Nanobody variants against the bacterial protein YciH

The target is YciH, a bacterial stress response translation initiation inhibitor.

Target sequence: MKNKRLVYSTDQGRLCPECNNPIDDCACQATDAILGSGNVRVQLETKGRKGKGVTLIKDLAMTAEELKTLAKKLKSHCGVGGAVKEGTVEIQGDQREKVMRFLADMGIKAKLAGG

Starting nanobody, numbered sequentially along its chain: EVQLVESGGGLVQPGGSLRLSCAASGRTSNFIYMAWYRQAPGKGRELVAGISILGITNYADSVKGRFTISRDNAKNTLYLQMNSLRPEDTAVYYCAATEYGDMSFFRRSESYYKYWGQGTLVTVSS

Modelled complex:
Amino acid sequence: MKNKRLVYSTDQGRLCPECNNPIDDCACQATDAILGSGNVRVQLETKGRKGKGVTLIKDLAMTAEELKTLAKKLKSHCGVGGAVKEGTVEIQGDQREKVMRFLADMGIKAKLAGG
Amino acid sequence: EVQLVESGGGLVQPGGSLRLSCAASGRTSNFIYMAWYRQAPGKGRELVAGISILGITNYADSVKGRFTISRDNAKNTLYLQMNSLRPEDTAVYYCAATEYGDMSFFRRSESYYKYWGQGTLVTVSS
């Protein structure tokens, strides 16, 4: 029962190991914060869209700066628009094949996911 | 088995330069982050510099402007160019790497790194 005295929140998701705040609210080491788990998934999202959809790259174990850099590289590589939202890289259209190849060339293993 | 092997350490005078290398062997192609740590006699091990697979660098304040970290992703090799060396840079320098961090989201934490080399000694002295 010794672990019952530790503060644990299942409602707030991933917590900062330094300050125990939710990672979105953590201010103590913002420049080093890793936003994803590293179980990288690439999927096409077409829900509520007409036309091409959006390719999502989820759970990259990267900082916010690294995600922005990766998004810039992917936008240039694919020749389309994109953004970073809540730790997810978004690339316009169905770019799953190009994204998977780009990530593999970098040595980042990712899984194609349905959806 | 993954092994990291450092080289390039030695004795150098204050103001001098050294270039450290860290070669990875075994089945490794996915180091998402690599770093140099150092440990001076009687002190704890501290982060010197880190570099991501995207080439984004981070430096300890004490080495900014004097040290340059770099990596060759094709060879899984990490480098540290150390210029304007000072006696306080004397330490054993360790190469560290991880494929993914599963316990810590701070790269200054030693627990973030899965693989460590045995170290190379750098001595800065007259």

All structures and effects of sequence changes are inferred from computed predictions, and none is measured.

The binder's Ile32, in CDR1, rests against target Ile108. Is I32Q tolerated without loss of predicted affinity? Yes, it is about unchanged, and the starting design is kept. The glutamine only grazes target Ala61, Met62 and Ile108, which suggests that the original hydrophobic contact contributes little.

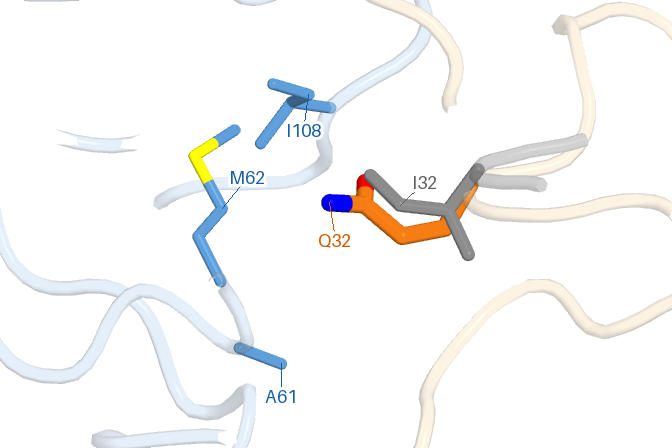
I32Q beside target Ala61, Met62 and Ile108, with the old side chain in gray, the new one in orange and target residues in blue. Each close-up shows one of several predicted models, with close polar atoms joined by dashes; a bond that most other predictions lack is treated as absent in the text.

In CDR2, binder Ile56 lies against Glu65, Glu66 and Thr69 on a target helix. Is the I56R version predicted to be a better binder than the best design so far? No, a far poorer one. An arginine might seem to suit two glutamates, but it cannot be placed reliably in the model. Its length may outweigh any benefit from its charge.

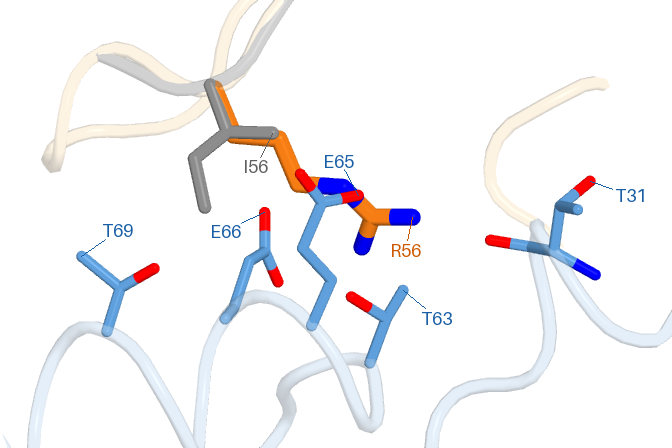
I56R laid onto the earlier design's pose, near target Thr63, Glu65, Glu66 and Thr69.

Binder Ile53, also in CDR2, contacts target Met106. Is I53L expected to enhance or reduce affinity? It is expected to reduce it. Leucine meets the same methionine, so the contacts do not explain the loss. Isoleucine's branch close to the backbone may suit this loop better.

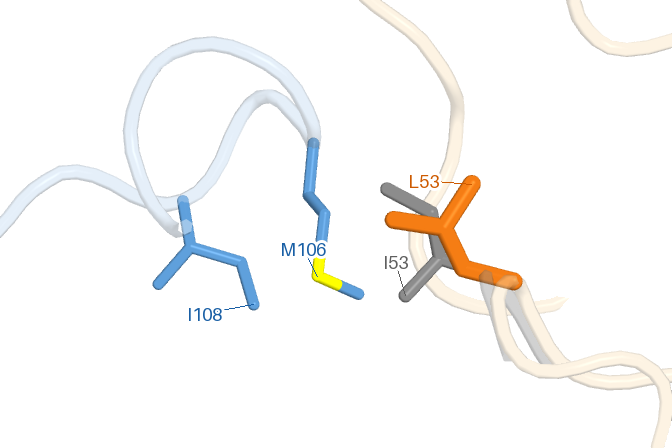
I53L with target Met106 and Ile108.

In CDR3, binder Phe105 leans on target Pro17 and makes a backbone hydrogen bond with target Ile34. How does F105V stack up against the best design so far on predicted binding? Roughly level, so it is not carried forward. Valine has no lasting target contact, and binder Phe106 loses target Cys16 and Glu18, while binder Arg108 picks up Glu18. The ring at 105 seems dispensable in this pose.

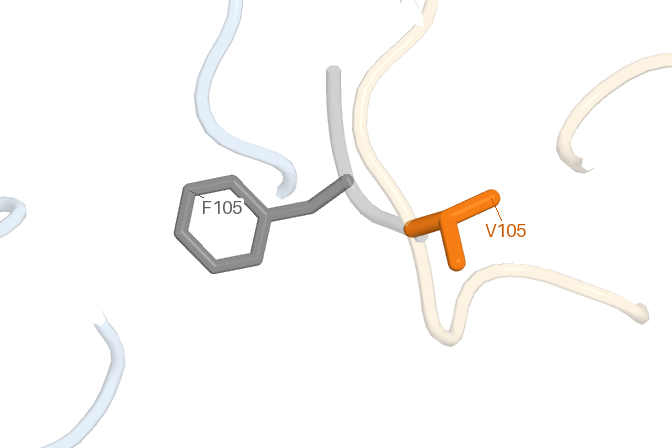
F105V with the old binder laid onto the new pose and no target residue near enough to draw.

Binder Asn30, in CDR1, only brushes target Gly107. Can the binder take N30S without losing predicted affinity? Yes, though nothing is gained, and asparagine stays. Serine makes similarly faint contact with target Met106 and Gly107, so exchanging these small polar residues probably changes little.

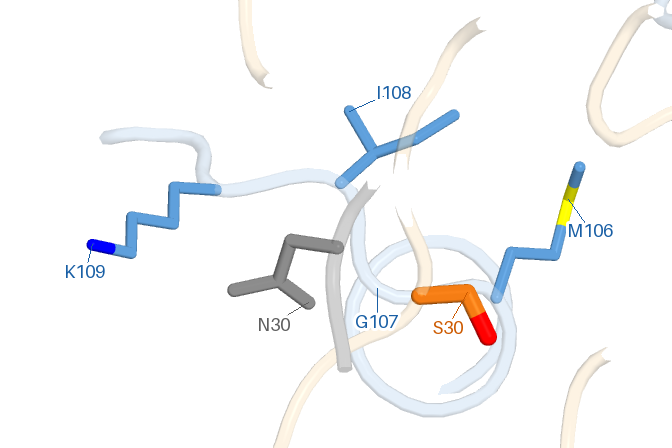
N30S near target Met106, Gly107, Ile108 and Lys109.

Binder Ile56 still sits against target Glu65, Glu66 and Thr69. Does I56K make a better binder than the best design so far? No, it is predicted to bind much more poorly. Lysine, like arginine, yields no trustworthy pose. Nearby acidic residues are apparently not enough to make a long, positive side chain welcome.

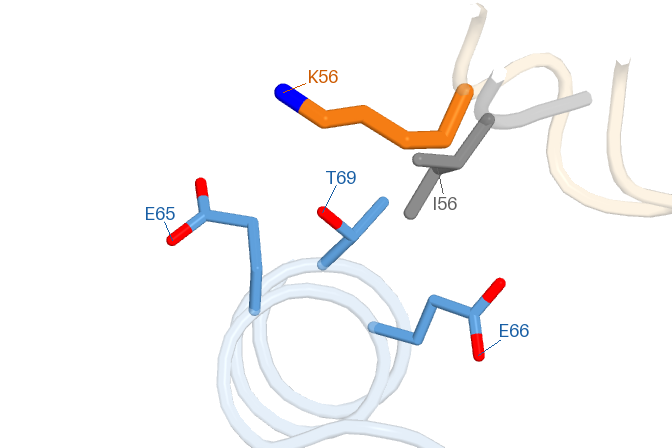
I56K with target Glu65, Glu66 and Thr69.

Binder Arg107, in CDR3, touches target Ile34 and forms a salt bridge with target Glu66. Should R107H raise or lower affinity? It is expected to lower it. The histidine's placement is too uncertain to read contacts from, so the cause remains open.

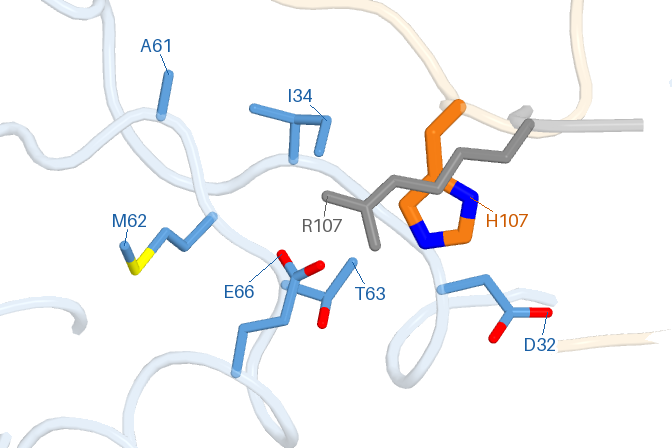
R107H among target Asp32, Ile34, Thr63 and Glu66.

R107T replaces the same binder arginine, with its contacts to target Ile34 and Glu66. How does this variant compare with the best design so far? It comes out ahead on predicted binding and is carried forward. Threonine settles against target Asp32 and the pose shifts. Binder Arg108 moves its salt bridge from target Asp32 to Glu66, which loses its hydrogen bond with binder Ser52. Binder Asn30 and Phe106 gain hydrogen bonds to the target backbone at Asp105 and Ile34, respectively. A small polar residue at 107 may permit a better seating, with its neighbor taking over the glutamate.

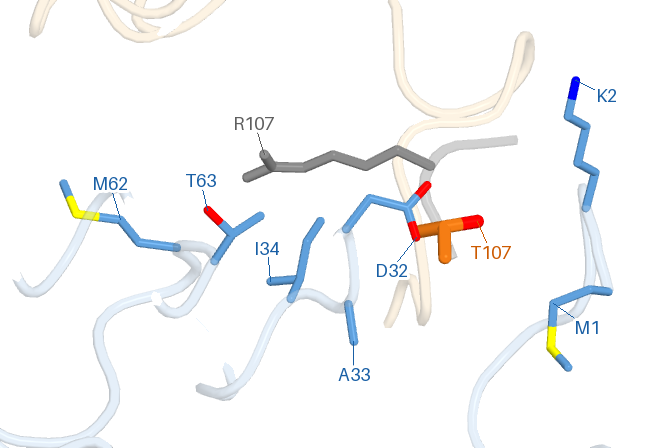
R107T with target Asp32, Ala33, Ile34, Met62 and Thr63.

In this new background, binder Ile56 keeps its contacts with target Glu65, Glu66 and Thr69. Is I56Y tolerated without loss of affinity? No, predicted affinity falls sharply, and no dependable pose emerges. Tyrosine is uncharged, so size is the likeliest problem it shares with arginine and lysine.

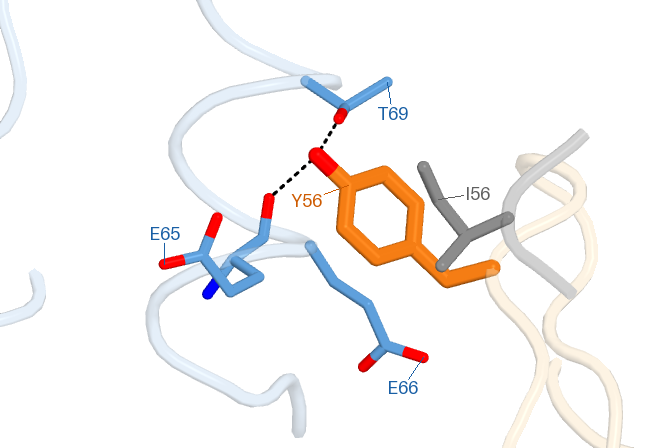
I56Y beside target Glu65, Glu66 and Thr69.

Binder Phe105 now only skims target Leu6, Arg14 and Ile34. Is the F105L version a better binder than the best design so far? No, it is modelled as a poorer one. Leucine retains just a glancing contact with target Ile34, while binder Tyr100 gains a hydrogen bond to the backbone of target Gly38. These small changes do not clearly account for the decline.

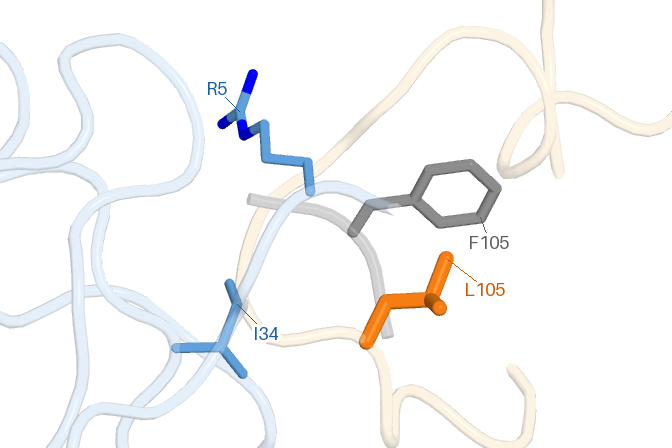
F105L near target Arg5 and Ile34.

I56N puts a small amide where the binder's isoleucine meets target Glu65, Glu66 and Thr69. Is it expected to be affinity-enhancing or affinity-reducing? Enhancing, by the prediction, and it joins R107T in the best design so far. Asparagine lies against target Glu66 and Thr69, hydrogen bonding to Thr69 and the backbone of Glu65. Elsewhere, binder Asn30 gains contact with target Met106, and binder Phe106 adds a backbone hydrogen bond with target Lys4. A compact side chain plausibly fits this polar helix face well.

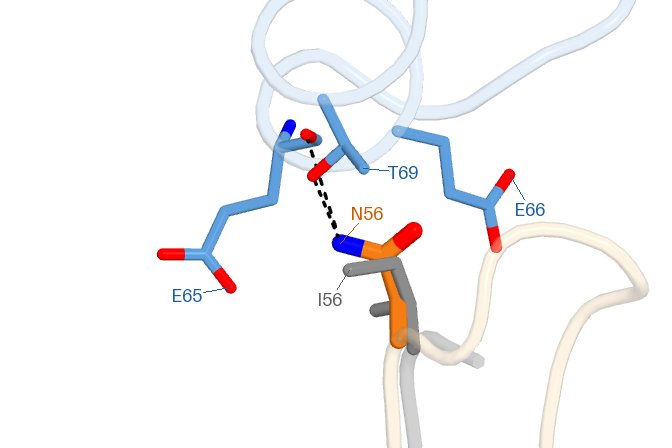
I56N with target Glu65, Glu66 and Thr69.

Binder Ser104, in CDR3, pairs its backbone with that of target Leu6. Where does S104Q stand against the best design so far on predicted binding? About level, and serine is retained. Glutamine lightly touches target Lys4, Arg5, Leu6 and Ser37. Binder Asn30 loses its packing with target Met106, and binder Met103 its backbone bond with target Ser37, so neither contact appears essential.

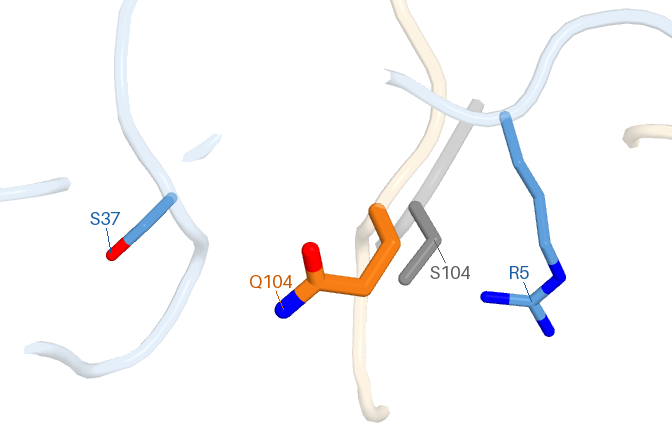
S104Q near target Arg5 and Ser37.

Is S104W, at that same serine bonded to target Leu6, tolerated without loss of affinity? No, affinity is predicted to drop. Tryptophan contacts target Leu6, Tyr8, Arg14, Gly36 and Ser37 and hydrogen bonds to the Gly36 backbone, but the pose moves. Binder Tyr33 gains target Glu66, while binder Phe106 loses target Lys4 and Leu6, and binder Met103 loses target Ser37. The large ring seems to win its contacts at the expense of the surrounding loop.

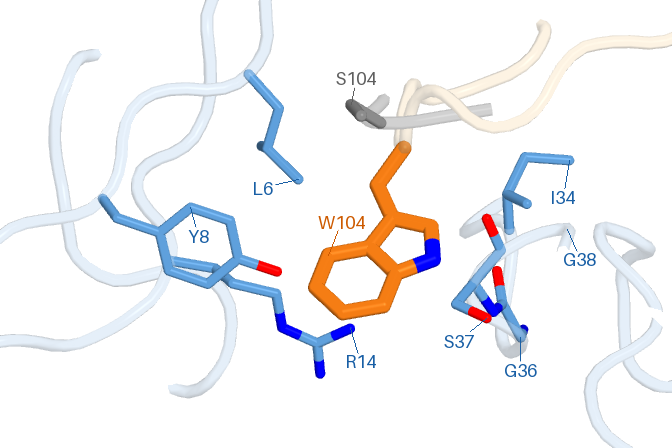
S104W with the old binder laid onto the new pose, among target Leu6, Tyr8, Arg14, Gly36 and Ser37.

Binder Asn56 hydrogen bonds to target Glu65 and Thr69 and rests on Glu66. Does N56V give a better binder than the best design so far? No, the two are predicted to be on par, and asparagine stays. Valine touches all three residues without those hydrogen bonds, and the binder loses the same Asn30 and Met103 contacts as with S104Q. This suggests that compactness matters more than hydrogen bonding at position 56.

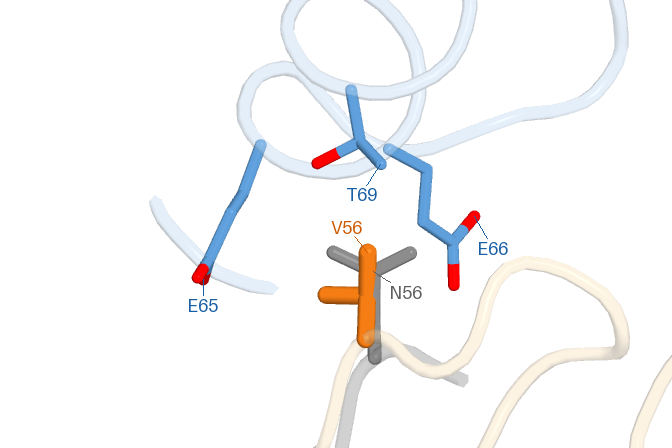
N56V beside target Glu65, Glu66 and Thr69.

In the best design so far, binder Thr107 makes only light contact with target Asp32, Ala33 and Ile34. Is T107I likely to strengthen or weaken binding? It is expected to weaken it. Isoleucine presses against target Asp32, Ile34 and Thr63 and forms a backbone bond with Asp32. The pose shifts, however, separating binder Ile32 from target Ile108 and breaking the CDR3 backbone bonds to target Lys4 and Ser37. The larger, hydrophobic side chain may draw the loop out of a more favorable position.

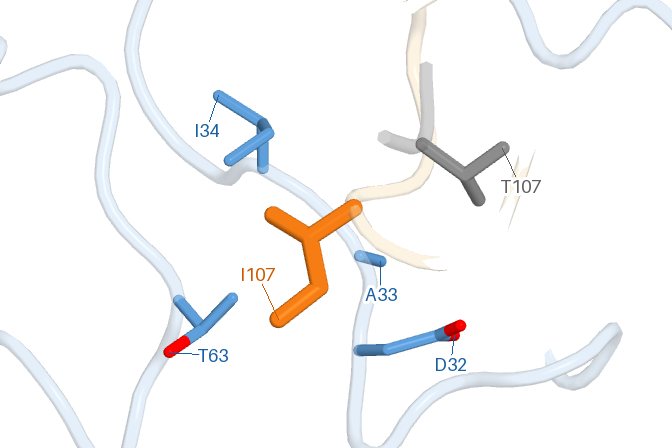
T107I with target Asp32, Ala33, Ile34 and Thr63.

Binder Tyr112, late in CDR3, lies against target Ile34. How does Y112N measure up to the best design so far on predicted binding? It falls behind. Asparagine keeps no steady hold on the target, and the binder reseats. It gains contacts with target Glu66 and Thr69 but loses the same links to target Ile108, Lys4 and Ser37 as with T107I. The aromatic ring probably helps brace the pose.

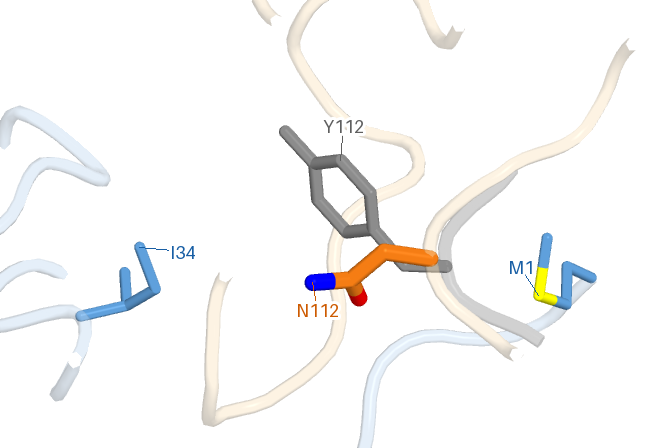
Y112N near target Met1 and Ile34.

Binder Met103, in CDR3, shares a backbone hydrogen bond with target Ser37. Can M103L be made without giving up affinity? No, the prediction shows a loss. Leucine merely grazes target Ser37, Gly38 and Ala61. Binder Asn30, Phe106 and Tyr112 also lose their contacts with target Met106, Lys4 and Ile34, respectively. Since other variants shed the Ser37 bond harmlessly, the wider disturbance, perhaps from leucine's branching, is the likelier cause.

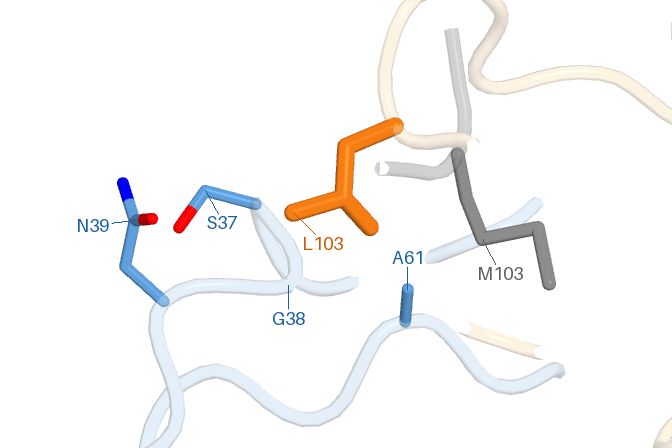
M103L among target Ser37, Gly38, Asn39 and Ala61.

Binder Asp102, in CDR3, scarcely reaches target Ser37. Is the D102E version a better binder than the best design so far? No, their predicted binding is comparable, and aspartate is kept. The longer glutamate reaches target Asn39 with the same charge, a contact that seems to add little.

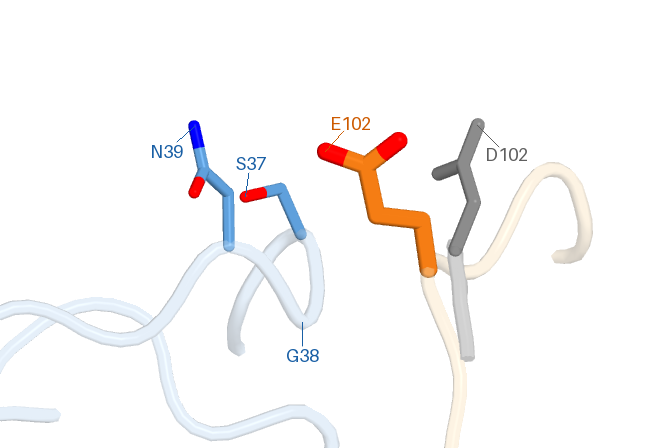
D102E with target Ser37, Gly38 and Asn39.

The best design overall is I56N/R107T. It ranks far above the start in predicted binding, and its interface is modelled with moderate confidence.

Its sequence is: EVQLVESGGGLVQPGGSLRLSCAASGRTSNFIYMAWYRQAPGKGRELVAGISILGNTNYADSVKGRFTISRDNAKNTLYLQMNSLRPEDTAVYYCAATEYGDMSFFTRSESYYKYWGQGTLVTVSS

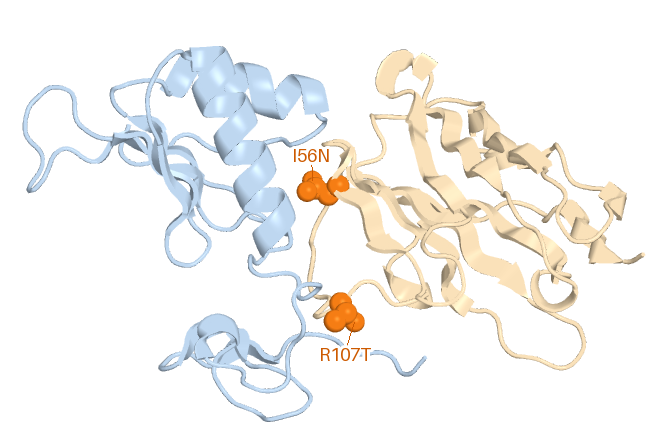
The whole complex, with the target in pale blue, the binder in pale orange and the I56N/R107T side chains as orange spheres.

Against YciH, the predictions favor a binder whose CDR2 fits closely on the target helices. Hydrophobic binder residues Ile53 and Leu54 cover target Met106, with Leu54 also reaching Met62, Leu70 and Lys73, and isoleucine is preferred to leucine at 53. Binder position 56 calls for a compact side chain, asparagine or valine, against target Glu65, Glu66 and Thr69. Arginine, lysine and tyrosine there bring the largest predicted losses.

In the binder's CDR3, the predictions favor a small polar threonine at 107, with Arg108 supplying the salt bridge to target Glu66. Aromatic binder residues provide much of the packing: Tyr100 on target Gly38, Val40, Ala61 and Ile108, Phe106 on target Leu6, Cys16, Pro17, Ile23 and Ala33, and Tyr112 on target Ile34. Of these three, only Tyr112 is tested by substitution. Binder positions 30, 32 and 102 accept the polar replacements tried. The predictions argue against leucine at 103 or 105, tryptophan at 104, histidine or isoleucine at 107, and asparagine at 112. Several of these break the backbone bond between binder Phe106 and target Lys4, which suggests that preserving the seating of the whole loop is worth more than adding contacts at one residue.